The target is a TLDc domain-containing protein from Pentapetalae, possibly just one domain of it: MPKLTDESLFLYAELYGFLQLALPNIVKGCEWGSTVKHGISLRTLIRKSGDLPGPCLLITGDMQGAIFGGLFESPLAPTAKQKYQGTNQTFVFTTIDGGPRLFRPKGANRYFYLCLNDLLAFGGGGNFALRLDGDLLNFNFVARRLSGTSGPCDTFENQCLAHNQEFELKNVELWGFTHSSQYTN

The starting binder is a 123-residue nanobody: QVQLVETGGGLVQAGGSLRLSCAASGSISRIETMGWFRQAPGKEREFVATIFWREDYTYYADSVKGRFTISRDNGKNMVYLQMHSLKPEDTAIYYCAASEELTLGPSRGFDYWGQGTQVTVSS

This is the structural model for those sequences.
């Protein structure tokens, strides 16, 4: 059974087990805790990442039921210029084909993830594997949902992670990892 | 670039056992997942089992849990499917498959396929 301290709109038993095997060794077997719920702006997502230092798993989905995301290092630190961050432990994943598939860096570049004040993206060389941003051109939607894009990129040699290359996100979750109260008994 | 060759198929009576083998050759350094699928006449190809090449993780279809075991020998580049308590419903062509990604078995997630080996389970 998953070791989650919070409810999830996306995680089911098989997806949890699959992702846990892909996590960095330092957090394998840890309890998963979330600080981010649906309906949050990108700025709030970035700020809330500070509550979960270390490896952090972004999980989200499109309106058609695909679940996807990626691993980054918290806290997110937006840069003034487009400066890629991360290591080869970064990955992206999707369930679009009916089960989970995970893409690790293939060595073509070091474009793991990028964080700006209005952008969080994974990958490079071609498309972003996953890009999240706010829709600032439509003020009626700024506080409701993030929008995103996905396409093949050289970093991960991935497929589009979502049903369409452009999409609205259903919900966004950030998950961090702690050695649970089982040590404190 | 990756060739997969299945062996070990055949005719077996219900309740019997059979072991399938899959030899992988070629440019196998990027393989992360191996799996077995099957296709009965007139049906779509269905997932049977997967094993991660570098992790101790296996995953099975509900219809075969407790009866089939997937295993690997990385030194020989082999994957096996040990089948016990075989039923007529297990009759199918069994395919070995490989993926350069970690995946739990959607067929579209597999990049390389063998030609298949027939398993026939008689009453």
């Amino acid at each position: 059974m998953p070791k989650l301290t919070d409810e999830s709109l996306f995680l089911y038993a098989e997806l949890y087990g699959f992702l846990q095997l892909a996590l960095p060794n330092i957090v394998k077997g840890c309890e998963w805790g979330s600080t981010v719920k649906h309906g949050i702006s990108l700025r709030t997502l970035i700020r809330k990442s500070g509550d979960l230092p270390g490896p952090c798993l972004l999980i989200t989905g499109d309106m058609q039921g695909a679940i996807f995301g990626g691993l980054f290092e918290s806290p997110l630190a937006p840069t003034a210029k487009q400066k890629y961050q991360g290591t080869n432990q970064t990955f992206v994943f999707t369930t679009i084909d009916g089960g989970p598939r995970l893409f690790r860096p293939k060595g073509a570049n070091r474009y793991f993830y990028l964080c700006l004040n209005d952008l969080l993206a994974f990958g490079g060389g071609g498309n972003f594997a996953l890009r999240l941003d706010g829709d600032l051109l439509n003020f009626n939607f700024v506080a409701r949902r993030l929008s995103g894009t996905s396409g093949p990129c050289d970093t991960f040699e991935n497929q589009c992670l979502a049903h369409n290359q452009e999409f609205e996100l259903k919900n966004v979750e950030l998950w961090g990892f702690t050695h649970s109260s089982q040590y404190t008994n | 670039q990756v060739q997969l060759v299945e062996t070990g198929g055949g005719l077996v009576q219900a309740g019997g056992s059979l072991r399938l083998s899959c030899a992988a050759s070629g440019s196998i350094s990027r393989i992360e997942t191996m799996g077995w699928f099957r296709q009965a006449p007139g049906k779509e190809r269905e997932f049977v089992a997967t094993i991660f090449w570098r992790e101790d993780y296996t995953y099975y279809a509900d219809s075969v849990k407790g009866r089939f075991t997937i295993s690997r020998d990385n030194g020989k580049n082999m994957v096996y499917l040990q089948m016990h308590s075989l039923k007529p419903e297990d009759t199918a062509i069994y395919y070995c498959a490989a993926s350069e990604e970690l995946t739990l078995g959607p067929s579209r997630g597999f990049d390389y396929w063998g030609q298949g080996t027939q398993v026939t389970v008689s009453s």

The site combines a helical surface, carrying target Glu14, Phe18 and Leu21, with a strand from Arg101 to Phe103 and nearby loops bearing Asp97, Pro100, Lys106 and Glu157. The binder's CDR2 rests on the helical surface, CDR3 runs along the strand, and CDR1 reaches Glu157. Numbering is sequential along each chain and follows no antibody scheme. All structures and binding effects here are computed rather than measured, so they could be mistaken.

The first variant, G105H+R108K, is predicted to bind far more tightly than the starting design. Binder Gly105 has no lasting contact, whereas histidine there hydrogen-bonds to target Glu14. Binder Lys108 lies against target Asp97 as the arginine did, but trades that salt bridge for a backbone hydrogen bond to target Arg101. Binder Thr103 also loses its hydrogen bond to the backbone of target Pro100. The new link to Glu14 is an attractive explanation, though either mutation could contribute. Both are carried forward.

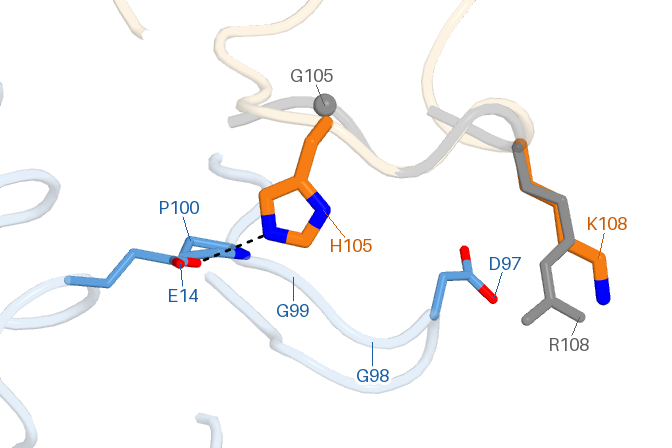
G105H+R108K near target Glu14, Asp97 and Pro100, with old side chains in gray, new ones in orange and target residues in blue. Here and below, any dashes link polar atoms that lie close in one sampled model; a bond that most other predictions lack is treated as absent in the text.

With R30I, the target is expected to find the binder a far looser partner than the best design so far. Arg30 in CDR1 forms a salt bridge with target Glu157, which a short, uncharged isoleucine cannot replace. That loss is the likely cause, although the isoleucine cannot be placed reliably. Arg30 stays.

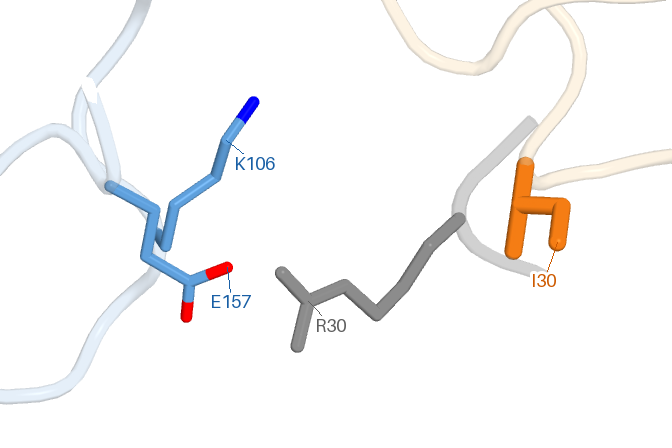
R30I beside target Lys106 and Glu157.

If E55I+T103V is introduced, predicted binding improves. Binder Glu55, initially paired with target Lys28, by now only grazes the surface, while isoleucine settles against the hydrophobic target Leu21. Binder Val103 keeps threonine's contact with target Arg101 and sheds a hydroxyl that has already lost its bond to the target. Both changes plausibly suit nonpolar packing, but their shares cannot be separated. Nearby, binder Glu100 gains a backbone hydrogen bond to target Lys106, and Arg101 exchanges its contacts with binder Glu101 and Lys108 for one with Pro106. This becomes the best design so far.

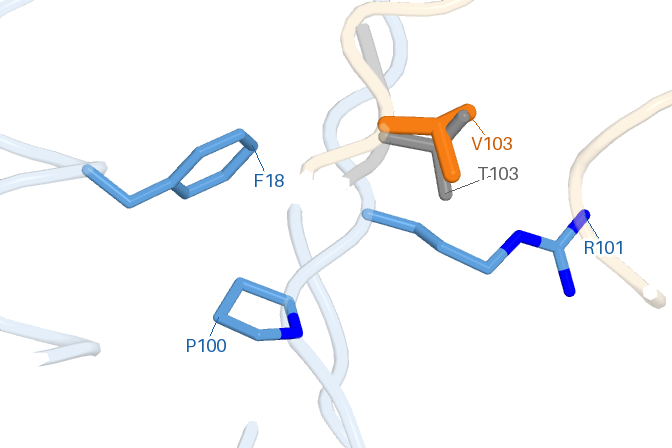
T103V among target Phe18, Pro100 and Arg101.

Judged against that design, the E100D variant's modelled hold is neither firmer nor looser. Shortening binder Glu100 removes a close approach to the like-charged target Glu157, but gives up the backbone hydrogen bond to target Lys106. The effects may roughly cancel, and glutamate is retained.

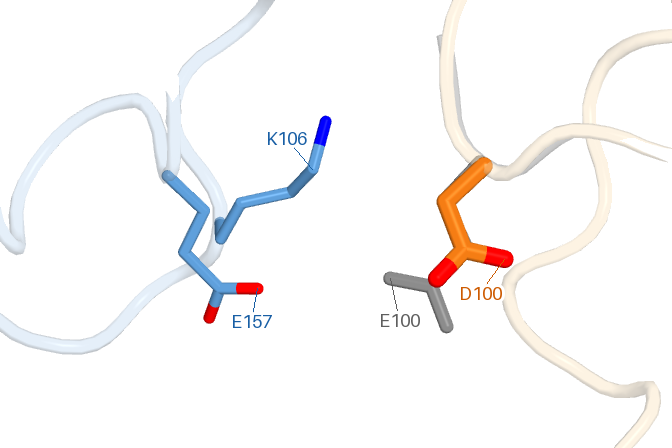
E100D with target Lys106 and Glu157.

Once Y59W+E101R is in the sequence, computed affinity is much lower. Binder Tyr59 hydrogen-bonds to target Glu14, whereas tryptophan merely leans on it. Arginine at binder position 101 keeps the contact with target Phe103 and adds a hydrogen bond to the backbone of target Glu157. Losing the tyrosine hydroxyl may be costly, or either larger side chain may fit poorly. Neither is kept.

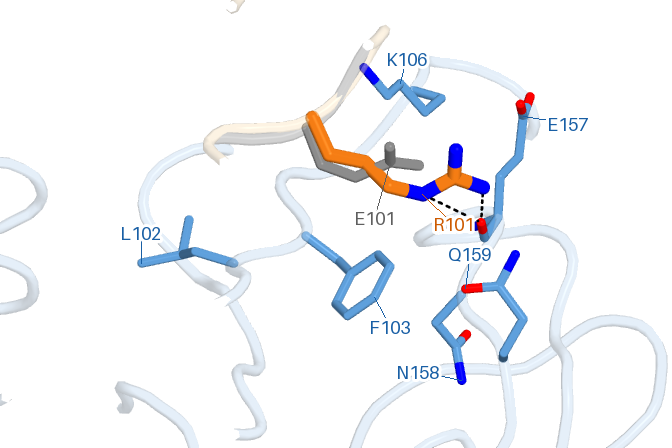
E101R near target Phe103, Lys106 and Glu157.

E101H alone makes the binder much stickier in the prediction. Like the glutamate, histidine lies against target Phe103, but it also presses against target Glu157 and hydrogen-bonds to its backbone. A compact polar ring probably suits this spot between an aromatic and an acidic residue better than another negative charge does. Further along, binder Lys108 gains a salt bridge with target Asp97 as binder Pro106 loses touch with that residue. His101 joins the best design so far.

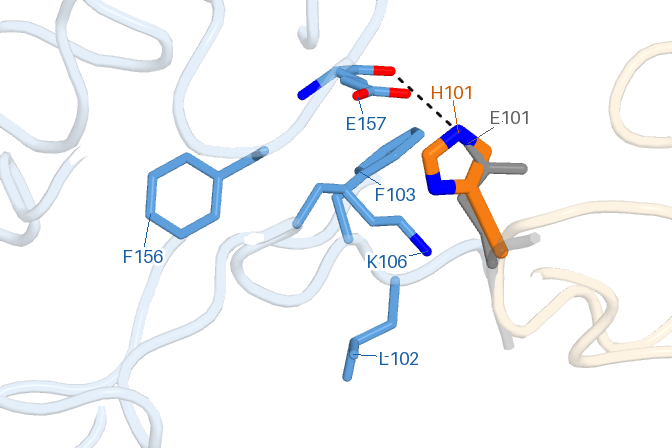
E101H near target Phe103, Phe156 and Glu157.

The V103A+L104I variant is predicted to be far looser than this new best. Alanine at binder position 103 hardly reaches target Arg101. Binder Leu104 fits against target Glu14, Phe18 and Pro100 and shares a main-chain hydrogen bond with Pro100; isoleucine loses that bond and the Glu14 contact. The hydrogen bond from binder Tyr59 to Glu14 goes too. Branching next to the backbone may unseat the loop, on top of the packing lost with valine, and the pair is dropped.

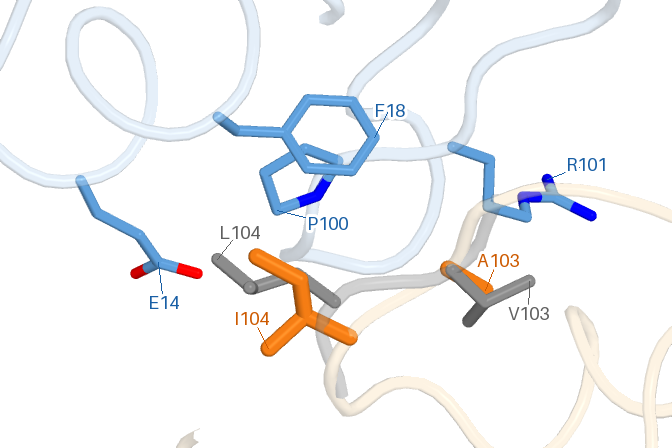
V103A+L104I against target Glu14, Phe18, Pro100 and Arg101.

Engineering in G109W is expected to give the target a much looser partner. Binder Gly109 only brushes target Arg101, while tryptophan covers both Arg101 and Asp97. Binder Pro106, however, leaves Arg101 for target Gly98. The added bulk may disturb a loop that already fits, or the backbone may need glycine's flexibility. Gly109 remains.

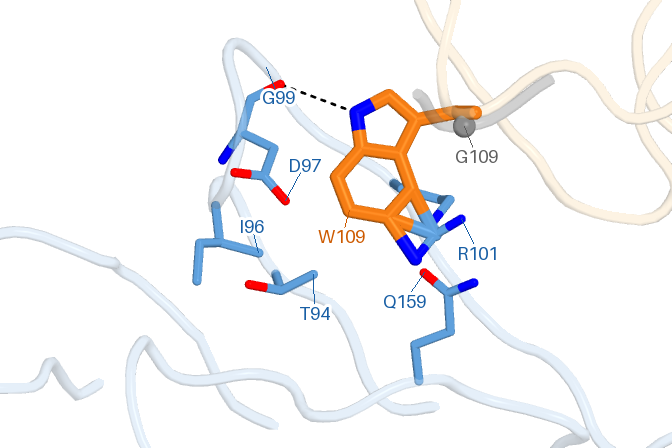
G109W beside target Ile96, Asp97 and Arg101.

If I55V+L104D is introduced, modelled binding weakens sharply. Binder position 55 changes little, since both isoleucine and valine now just skim target Leu21. Binder Asp104 preserves leucine's contacts and main-chain hydrogen bond, but sets a carboxylate beside target Glu14 and against the nonpolar Phe18. Repulsion and the cost of burying a charge are the likeliest explanation, and the variant is set aside.

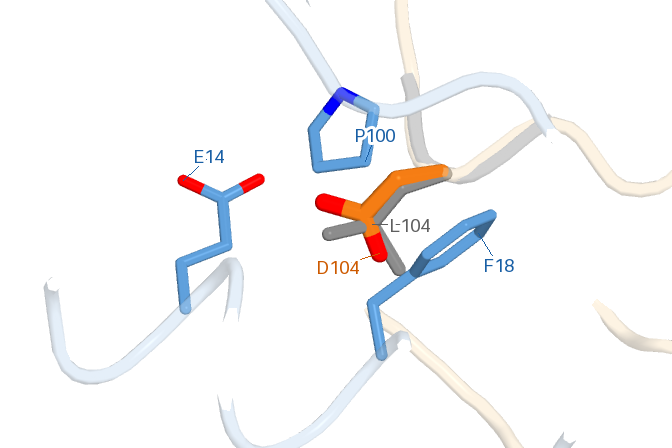
L104D with target Glu14, Phe18 and Pro100.

Compared with the best design so far, R30S+Y57N has a looser predicted grip. Serine at binder position 30 loses the salt bridge with target Glu157, echoing R30I. Binder Asn57 still touches target Leu21, though it offers less nonpolar surface than a tyrosine ring. Either change could matter, and neither is adopted.

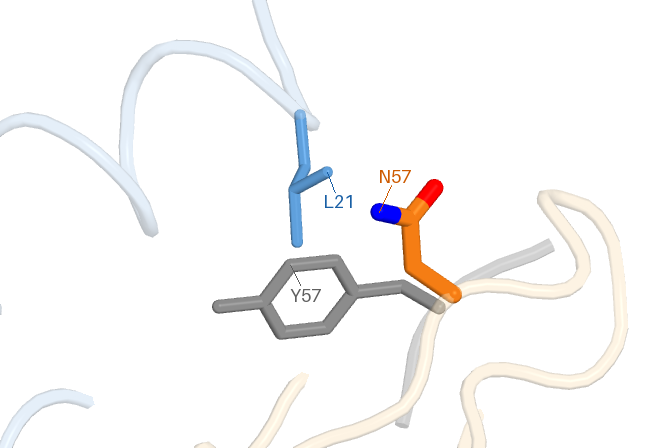
Y57N next to target Leu21.

With L102G+K108S in place, expected affinity is far lower. The binder's Leu102 nestles against target Phe18 and the target's own Leu102; glycine keeps the main-chain hydrogen bond to the latter but has no side chain to pack. Binder Ser108 replaces lysine's salt bridge to target Asp97 with a hydrogen bond to its backbone. A new salt bridge between binder Glu32 and target Lys106 apparently cannot make up for these losses, so the pair is discarded.

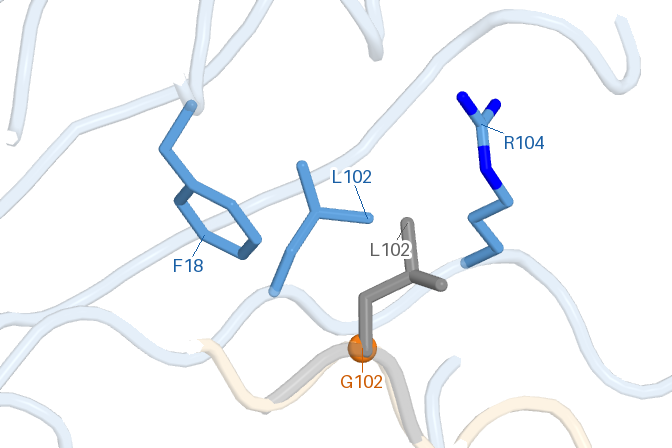
L102G near target Phe18, Leu102 and Arg104.

G109Y leaves the binder much less sticky in the model. Tyrosine lies against target Asp97 and Arg101 and hydrogen-bonds to both, where glycine made almost no contact. Yet binder Pro106 loses its packing with Arg101, and binder Lys108 its packing with Asp97. As with tryptophan, the new contacts seem to come at the neighbours' expense, and glycine is kept.

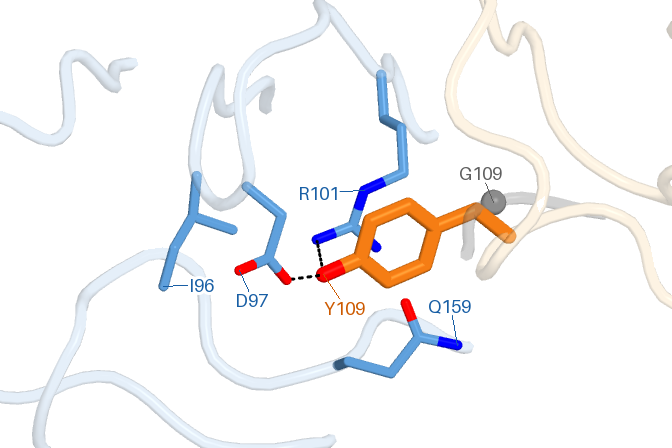
G109Y beside target Asp97, Arg101 and Gln159.

The L102P variant is predicted to bind more loosely than the best design so far. Proline retains leucine's contacts with target Phe18 and Leu102, including a main-chain hydrogen bond to the latter. The losses lie elsewhere: binder Phe52 leaves target Leu21, and binder Lys108 loses its salt bridge. The rigid ring may alter how the binder sits, so leucine stays.

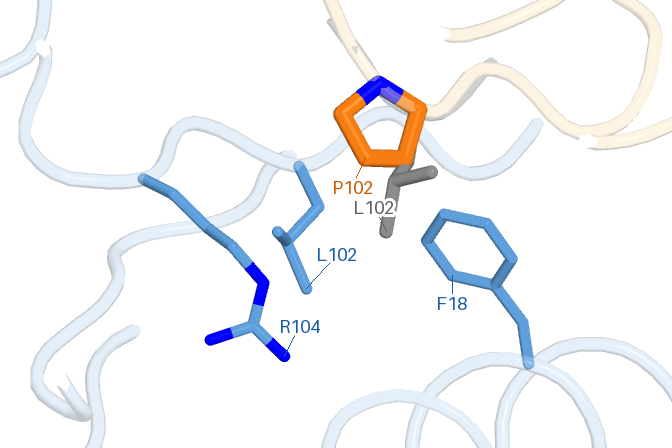
L102P with target Phe18, Leu102 and Arg104.

Given V103T+H105G, the target is expected to find the binder a looser partner. Both positions return to their starting residues. Binder Thr103 recovers its hydrogen bond to the backbone of target Pro100, but Gly105 gives up histidine's bond to target Glu14. Binder Pro106 also parts from target Arg101, and the Lys108 salt bridge breaks. This supports keeping Val103 and His105 without showing which matters more.

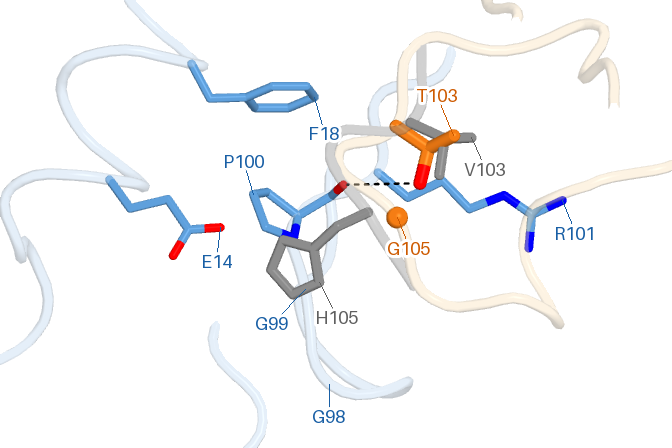
V103T+H105G among target Glu14, Phe18, Pro100 and Arg101.

Introducing Y59S+L104V greatly weakens computed binding. Binder Ser59 is too short to reproduce tyrosine's packing and hydrogen bond with target Glu14. Binder Val104 keeps its contacts with target Phe18 and Pro100, main-chain bond included, but also falls short of Glu14. Withdrawing both side chains from the same target residue probably explains the drop, and the variant goes no further.

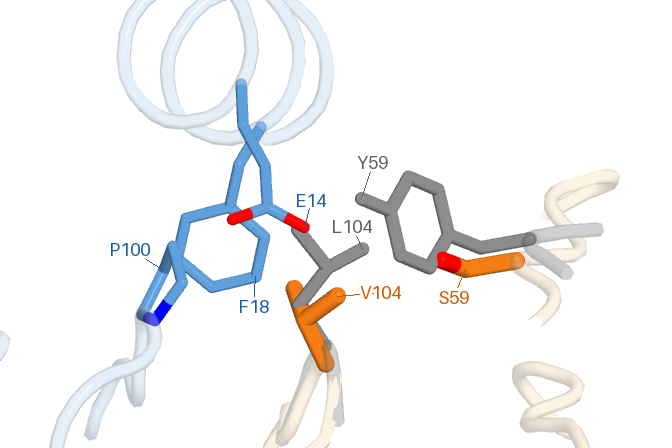
Y59S+L104V facing target Glu14, Phe18 and Pro100.

Against the best design so far, the modelled hold of Y57T+G109S is looser. Binder Thr57 still meets target Leu21, with a smaller side chain, and binder Ser109 adds a hydrogen bond to target Asp97 and packing against Arg101. Meanwhile binder Tyr59 loses its packing with target Glu14, and binder Lys108 its salt bridge. Binder Pro106 comes off Arg101, as it does with every replacement tried for Gly109. Even a small side chain may therefore disturb the loop, although Y57T could share the blame. Neither is kept.

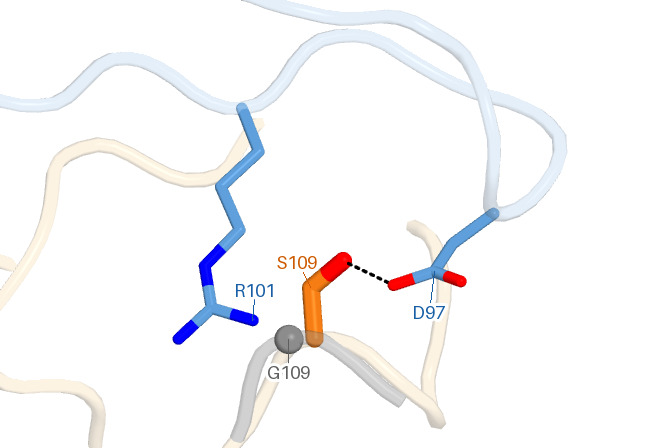
G109S beside target Asp97 and Arg101.

The best design overall carries E55I+E101H+T103V+G105H+R108K, has a confidently modelled interface, and is predicted to bind far better than the start: QVQLVETGGGLVQAGGSLRLSCAASGSISRIETMGWFRQAPGKEREFVATIFWRIDYTYYADSVKGRFTISRDNGKNMVYLQMHSLKPEDTAIYYCAASEHLVLHPSKGFDYWGQGTQVTVSS

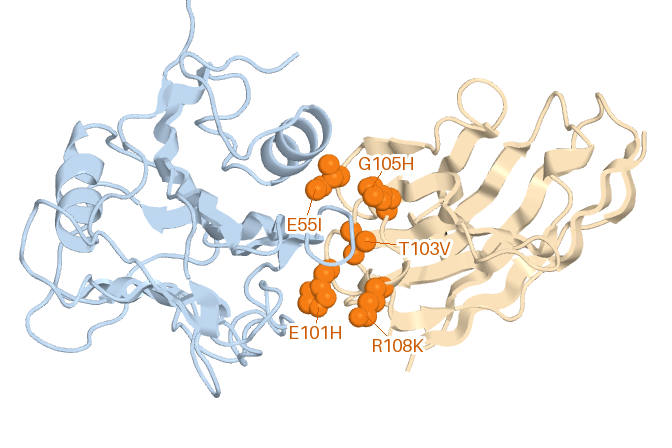
The whole final complex, with the target in pale blue, the binder in pale orange and the side chains that differ from the start as orange spheres.

For this target, the predictions favor a CDR3 that bonds through its main chain to target Pro100 and Leu102, with leucines at binder positions 102 and 104 covering target Phe18. Around that core they favor His101 against target Phe103 and Glu157, and Arg30 paired with Glu157, each supported by a single mutation. Evidence from paired mutations points to hydrogen-bonding side chains for target Glu14 (binder Tyr59 and His105), a lysine at 108 for target Asp97, a valine at 103 against target Arg101, and nonpolar surface near target Leu21 (binder Tyr57 and, more marginally, Ile55). Binder position 100 accepts either acidic residue.

The predictions disfavor removing the positive charge at binder position 30, putting glycine or proline at 102, placing an acidic or beta-branched residue at 104, and replacing Gly109, above all with an aromatic residue, whose added contacts appear to cost more than they bring.